User: The target is the IrrE N-terminal-like domain-containing protein from Brachymonas.

Target sequence: MLADLRAAGFPEPEIQAVRNTPPMWEQLTRFYAQGGRVQAIPAAFSAANGHPSAISFYVPEDPAQRTHSRYSSLAHELGHALFYPEQWNAMDSFGSAEAYARSREMGEAHAWLNQYTLCLEKVGGRSEL

Starting minibinder: SKKEFYKFYRKKLENAPKKMKKALDDGDDEGFLEAFYEFISLFKEFAKEFGNFDFDSFRDLFFNIF

The predicted pose of the binder on its target:
Amino acid sequence: MLADLRAAGFPEPEIQAVRNTPPMWEQLTRFYAQGGRVQAIPAAFSAANGHPSAISFYVPEDPAQRTHSRYSSLAHELGHALFYPEQWNAMDSFGSAEAYARSREMGEAHAWLNQYTLCLEKVGGRSEL
Amino acid sequence: SKKEFYKFYRKKLENAPKKMKKALDDGDDEGFLEAFYEFISLFKEFAKEFGNFDFDSFRDLFFNIF
Repeated sequence: MLADLRAAGFPEPEIQAVRNTPPMWEQLTRFYAQGGRVQAIPAAFSAANGHPSAISFYVPEDPAQRTHSRYSSLAHELGHALFYPEQWNAMDSFGSAEAYARSREMGEAHAWLNQYTLCLEKVGGRSEL
Repeated sequence: SKKEFYKFYRKKLENAPKKMKKALDDGDDEGFLEAFYEFISLFKEFAKEFGNFDFDSFRDLFFNIF
């Protein structure tokens, strides 16, 4: 798990945040237990991608383009993978275009809620906003 | 300033995710999505106060100040 985070371009402070935030560590452990993994991708896409078995991060050649948002993006993608993986089902498995679109909305809602929750847990349940 | 903005929106920032969580616990998918759209609306309002209208950039900016 930790070696994969380093390979995916996580800076050491964010790796420590993953280790030291119990609900984040539990979710990452559960994701790996399901056969999931965090990985680097060579594509020139600056955002993380979600998949039921893979969470992929673009690692730019220029370190100055890397952001501190990898922890936050991981929390978002774990929300998809753990709490609403159904959004990744084939489009023809849904009864209508409306059902497919709604499944995508449900997936994003889970991802955003999880992202918010794990970012608050990183700061001890209180934001300094 | 960011601290003054947070004090103004703190209750709203905490309330929408709580509504989302309650709707999930109740099996109320419509309520869950309604609360999610309220949450998105708060992020859009926050982005406007900081002059940022790119939603992905706003999300990264917001969660980087945690």

All structures and binding effects here are computed predictions, and none has been measured.

In the first round, what happens to predicted binding if we substitute Y6K/R59E in the binder?

Model: It is roughly unchanged, so the starting design stays as the reference. Y6, in helix 1, rests on target L129, and R59, in helix 3, on target W112 and Q115. Neither replacement keeps a lasting contact. The binder repositions and its E30 forms a salt bridge with target R102, which may offset the losses.

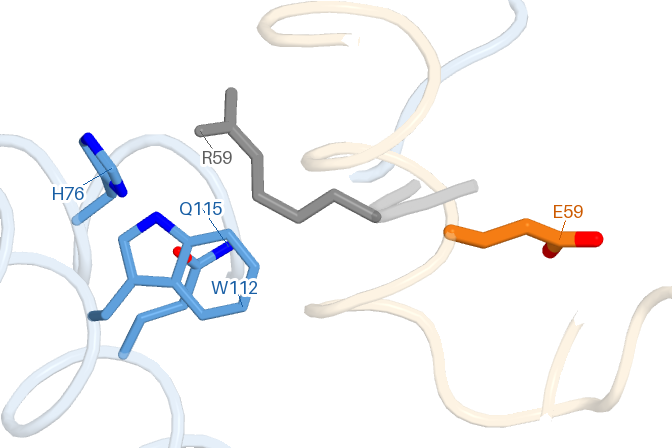
R59E near target H76, W112 and Q115, with the old side chain gray, the new one orange and target residues blue. Only one of the repeated predictions is pictured each time, with dashes for its possible hydrogen bonds; the text goes by what most predictions agree on, which may be fewer bonds.

User: Claim: D29A/F36K is predicted to bind better than the reference. Agree or disagree?

Model: Disagree; it fares far worse, with no reliable placement on the target. Both positions are in helix 2, where D29 touches target M106 and F36 covers target E108, A109 and W112. Putting a charge in place of that ring plausibly costs nonpolar packing, though the two substitutions aren't separated.

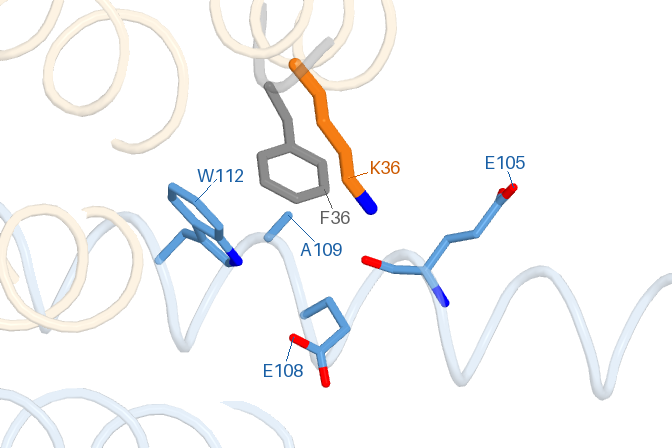
F36K laid onto the reference's pose, with target E105, E108, A109 and W112.

User: Is predicted binding diminished in the F43Y variant?

Model: No, it is about the same, and the reference stands. Either ring at this helix 2 position lies against target W112, so the added hydroxyl seems tolerated.

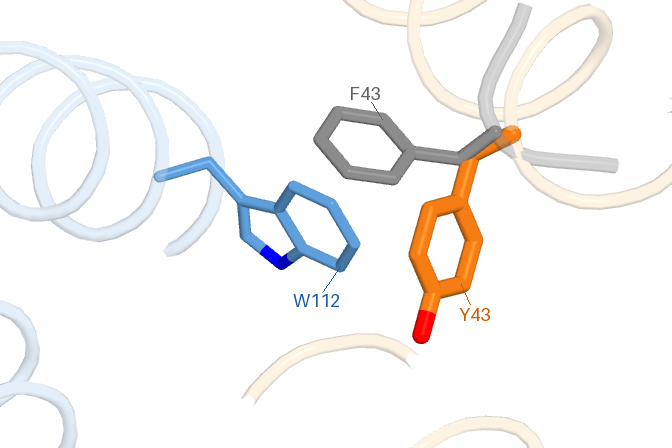
F43Y beside target W112.

User: What do the predictions say if we go with D29M/F66K?

Model: Binding gets far weaker, and no dependable complex emerges. D29 meets target M106, while F66, on the binder's tail, sits against target C119, L120, S127 and L129. That largely nonpolar patch should suit a ring better than a lysine, but either substitution could contribute.

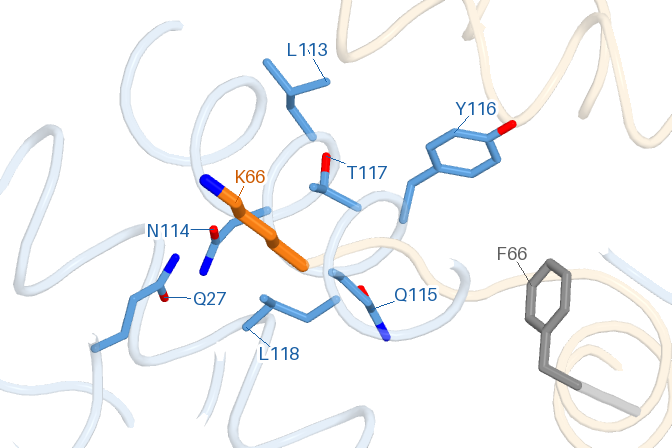
F66K laid onto the reference's pose, with target Q27 and L113 through L118.

User: Claim: R59T is the better binder in the predictions. Agree?

Model: Disagree; it's about equal and isn't kept. The binder settles differently, with T59 touching target C119 and L120 where R59 meets W112 and Q115. Binder F55 takes over from F63 at target Q115, so the arginine's contacts appear replaceable.

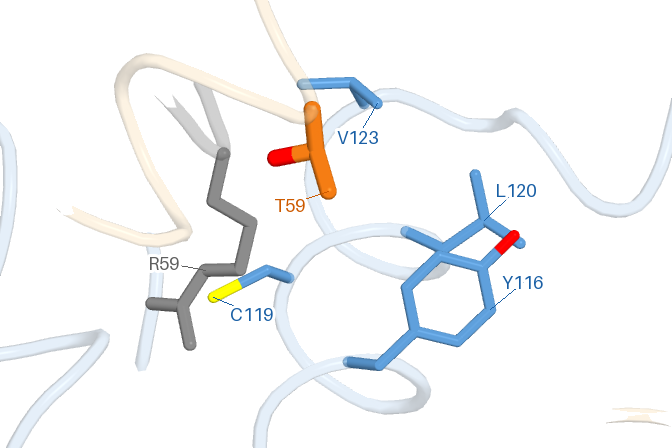
R59T with the old binder laid onto the new pose, near target Y116, C119, L120 and V123.

User: Is predicted binding diminished with P17K/F39K?

Model: Yes, greatly, and the binder has no convincing position. P17, in helix 1, rests on target Y116, and F39, in helix 2, grazes target W112 and Y116. Charged groups probably fit poorly beside this aromatic surface, though the pair doesn't show which lysine matters more.

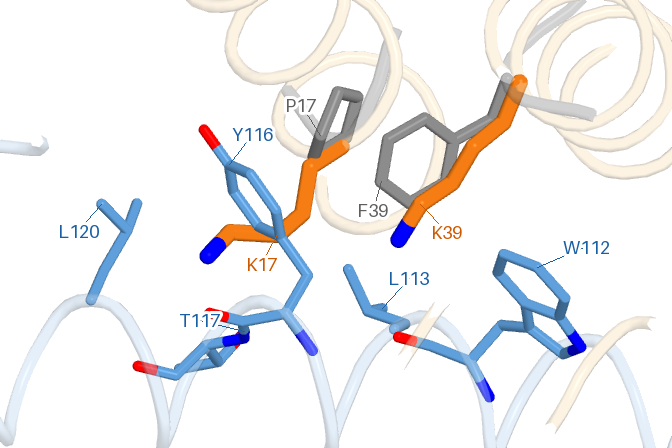
P17K/F39K laid onto the reference's pose, with target W112, L113, Y116, T117 and L120.

User: What is the expected effect of Y6K/R59A?

Model: Nothing much, so the reference stays. K6 gives up the tyrosine's contact with target L129, and A59 touches target C119 instead of W112 and Q115. As the binder readjusts, its E30 pairs with target R102 and its F63 reaches target V123. Position 59 seems to accept quite different side chains.

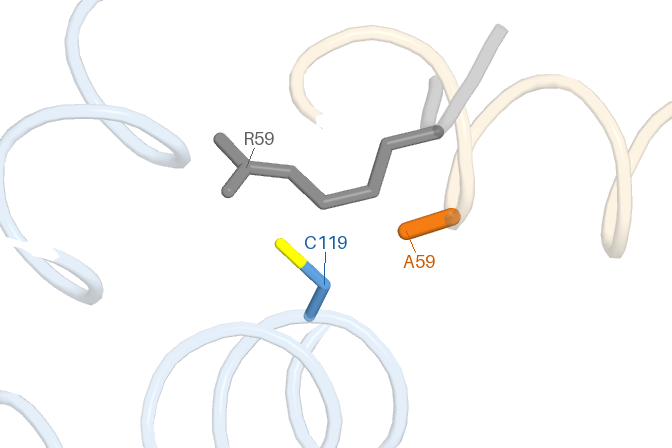
R59A with the old binder laid onto the new pose, beside target C119.

User: Claim: Y6V/L33R beats the reference in predicted binding. Agree or disagree?

Model: Disagree; it is far worse. V6 loses target L129, a loss tolerated in earlier rounds, so suspicion falls on helix 2. There L33 nestles against target R102, E105 and M106. R33 gains a salt bridge to E105 but brings its positive charge close to R102. Repulsion and a poorer nonpolar fit may outweigh that gain, although L33R isn't tested alone.

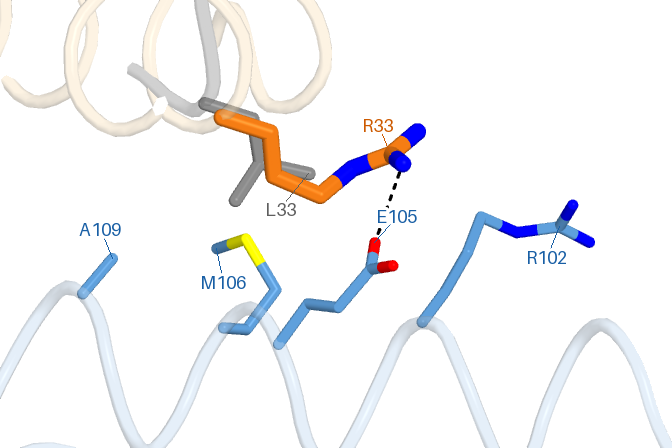
L33R among target R102, E105, M106 and A109.

User: Does K2R/Y6E diminish predicted binding?

Model: No, it is essentially level, and the reference is unchanged. In helix 1, neither K2 nor R2 engages the target, and E6 drops the tyrosine's contact with target L129. That contact again looks dispensable.

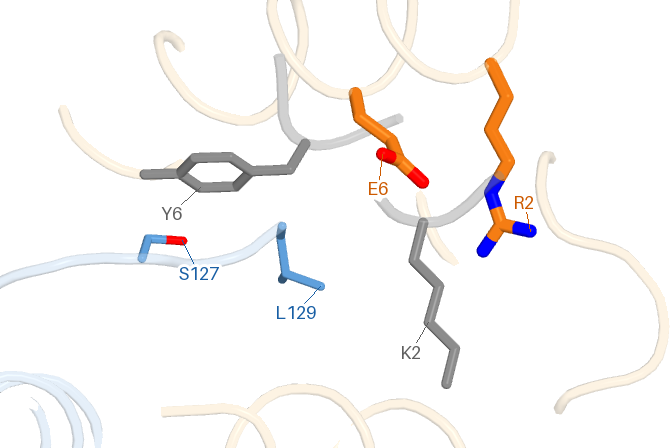
K2R/Y6E, shown with target S127 and L129.

User: What happens in the predictions with P17A/N64S?

Model: Binding improves, and this variant becomes the reference. A17 keeps the proline's contact with target Y116, while S64, in helix 3, loses the asparagine's faint touch on target S69. Elsewhere, binder F62 reaches target Y116, R10 hydrogen-bonds to target S127, and the F66 backbone to target K122. Alanine suits a helix better than proline and may help the binder settle, but the credit belongs to the pair.

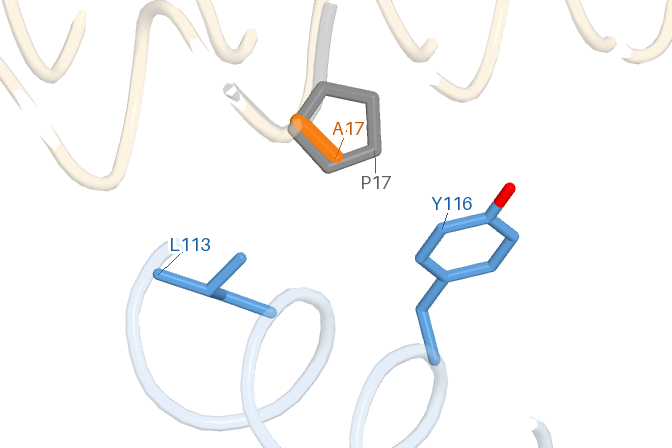
P17A beside target L113 and Y116.

User: Claim: adding Y37F/F63G gives a better predicted binder. Agree?

Model: Disagree; it is worse. F37, in helix 2, leans on target E105, which Y37 only brushes in this reference. In helix 3, F63 lies among target S72, W112, Q115 and C119, whereas G63 just skims S72 and K122. Losing the ring seems the likelier cause.

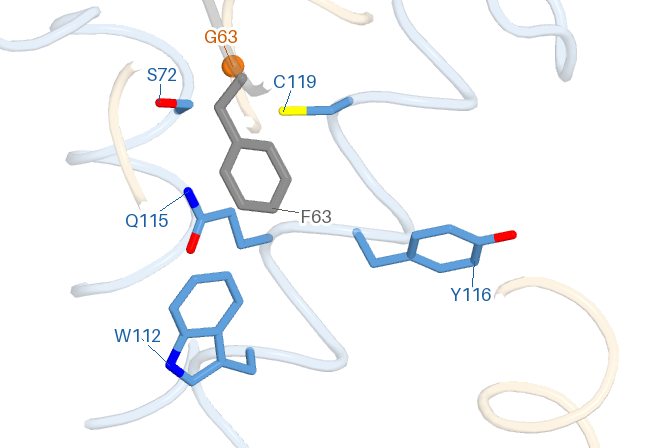
F63G with target S72, W112, Q115, Y116 and C119.

User: Is predicted binding diminished by F63G alone?

Model: Yes, which shows this substitution is harmful by itself. Glycine leaves only glancing contacts with target S72, C119 and K122, and binder F39 and F43 come off target W112. A new salt bridge from binder R59 to target E77 doesn't make up for it. Glycine probably both leaves a gap and loosens the helix.

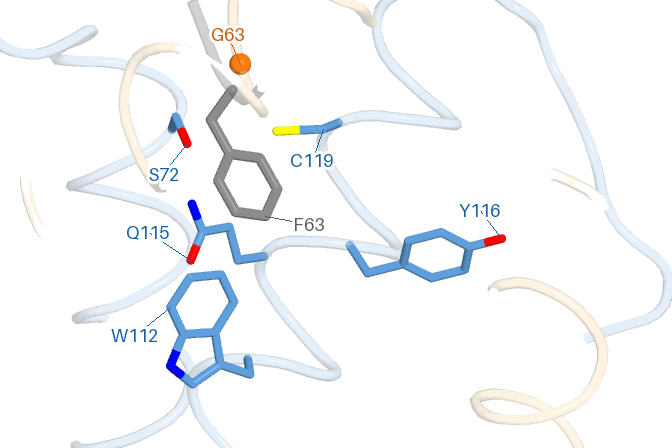
F63G as a single substitution, with target S72, W112, Q115, Y116 and C119.

User: What happens to computed binding with M20L/F36S?

Model: It gets far weaker. M20, in helix 1, spans target A109 and L113, but L20 reaches only L113. S36 keeps target A109 and loses E108 and W112. Both variants that remove F36 fare very badly, suggesting a large ring is needed, though each carries a second substitution.

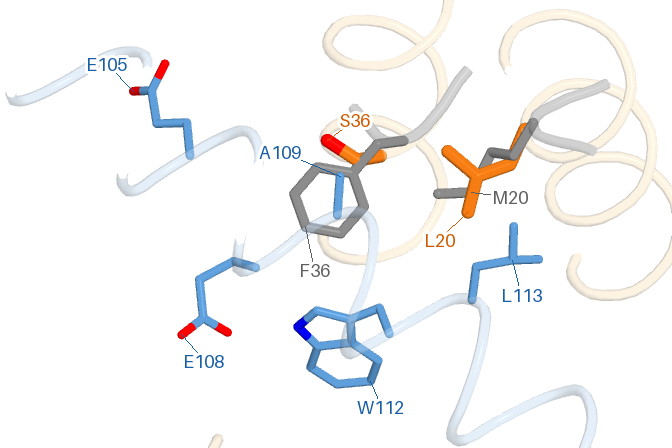
M20L/F36S with target E105, E108, A109, W112 and L113.

User: Claim: D29M is predicted to outdo the reference. Agree or disagree?

Model: Disagree; it is worse. Both side chains touch target M106, so the contacts don't explain the drop. Aspartate often stabilizes the start of a helix, and that could be its role in helix 2.

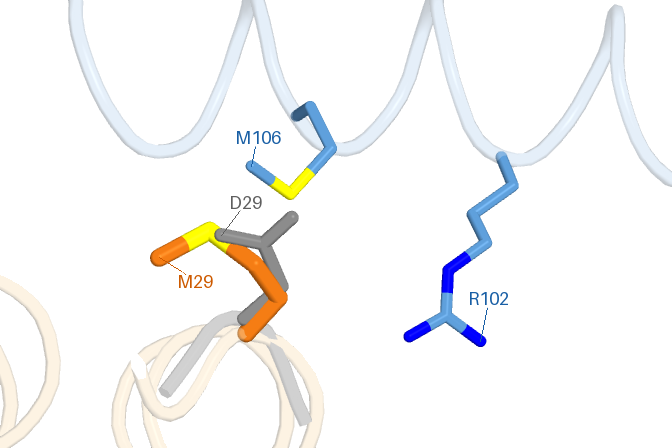
D29M near target R102 and M106.

User: Is binding expected to be diminished in the E14H variant?

Model: No; it is enhanced, and E14H joins P17A/N64S in the reference. E14, in helix 1, hardly reaches target Y116. H14 hydrogen-bonds to it and lies against both Y116 and L129. Binder A17, K18 and K21 also meet target L129, while I65 releases it and R10 loses its bond to target S127. Histidine likely suits this spot by combining a flat ring with hydrogen-bonding nitrogens.

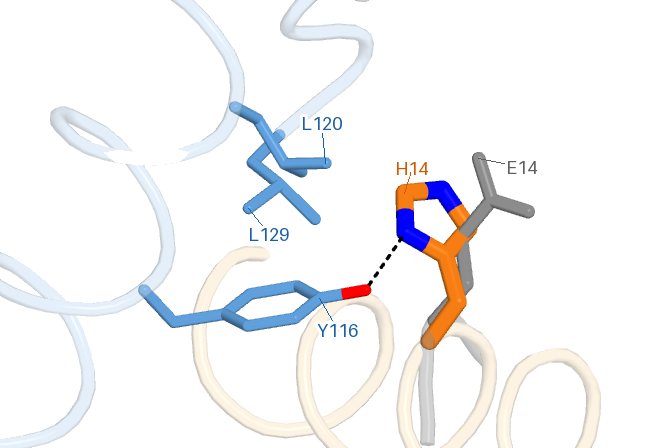
E14H with target Y116, L120 and L129.

User: What is predicted if we go with K21R/F43Y?

Model: Binding gets weaker. R21, in helix 1, still touches target L129, and Y43 still touches target W112, while binder F63 replaces F62 at target Y116. These small changes offer no clear explanation. F43Y is neutral on the starting design, which points tentatively to K21R.

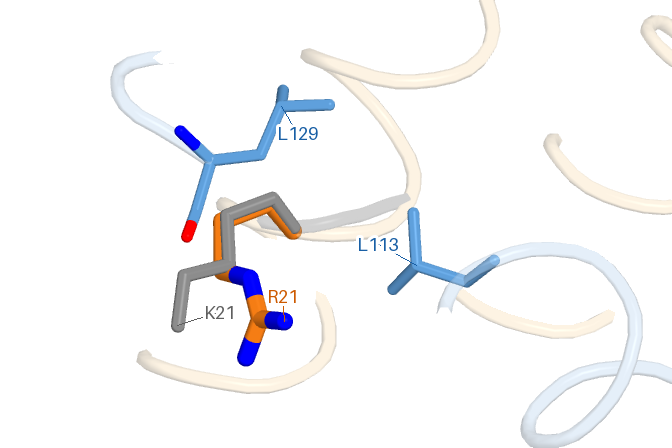
K21R beside target L113 and L129.

User: Claim: Y6K/S41A improves predicted binding. Agree?

Model: Disagree; it's about equal and isn't carried forward. In this reference, neither Y6 nor S41, in helix 2, holds a contact with the target, and their replacements don't either.

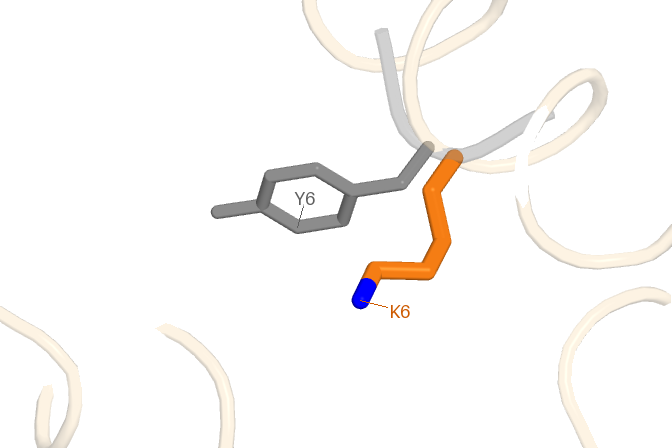
Y6K, with no target residue close enough to be drawn.

User: Is predicted binding diminished with E30D/F63G?

Model: Yes. D30, in helix 2, forms a salt bridge with target R102, which E30 only grazes. But G63 trades the ring's contacts with target S72, W112, Q115 and C119 for a light touch on V123, and binder F66 lets go of target C119 and K122. The salt bridge apparently can't repay the lost packing.

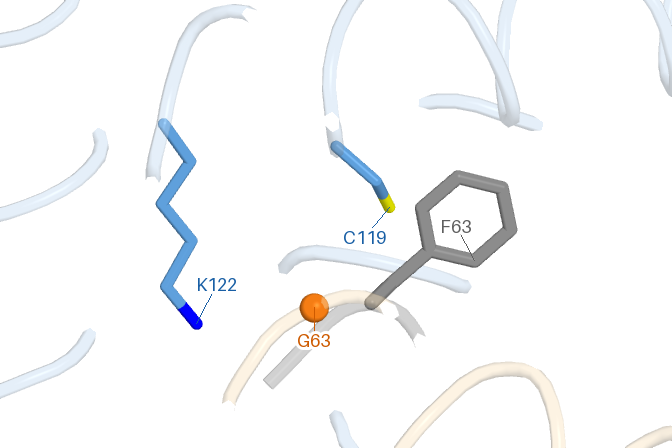
F63G with the old binder laid onto the new pose, near target C119 and K122.

User: What happens to modelled binding with L24V?

Model: It is roughly unchanged, so the reference keeps L24. Both side chains at this helix 1 position rest on target H110, and the smaller one seems sufficient, although binder A17 loses target L129.

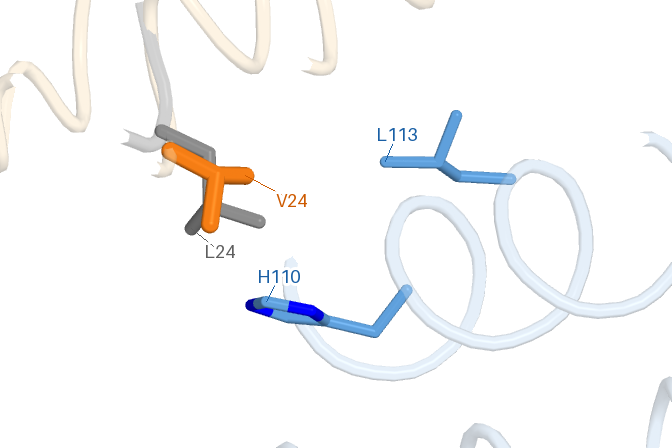
L24V beside target H110 and L113.

User: Which design is best overall, and what does this target want from a binder?

Model: The best carries E14H/P17A/N64S. It is predicted to bind far better than the starting design, with a confidently modelled interface.

Final sequence: SKKEFYKFYRKKLHNAAKKMKKALDDGDDEGFLEAFYEFISLFKEFAKEFGNFDFDSFRDLFFSIF

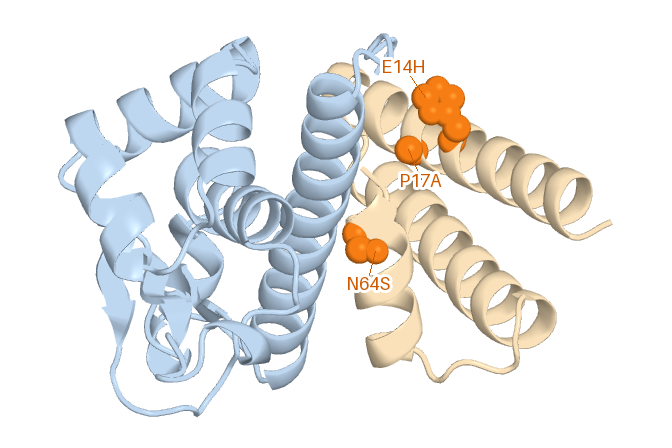
The final complex, with the target pale blue, the binder pale orange and the side chains that differ from the start as orange spheres.

The predictions favor broad nonpolar coverage of the target helix running from R102 to V123. Binder F36, F39, I40, F43, F55 and F63 surround target W112. Binder M20, F32 and L33 cover the area around target M106 and A109, and F66 covers target C119, L120 and V123. The evidence for a bulky ring is firmest at binder position 63, while support for F36, F39, F66, M20 and L33 comes from paired substitutions.

Near target Y116 and L129, the predictions favor histidine at binder position 14 and alanine at 17, the latter introduced together with S64. They also favor keeping D29 and, less certainly, K21. Binder positions 6 and 59 are permissive, 24 accepts valine, and 43 accepts tyrosine, at least on the starting design.

The changes to avoid are shrinking the central aromatic side chains and putting charges into the nonpolar face. Where that packing is disturbed, a new salt bridge doesn't restore predicted binding.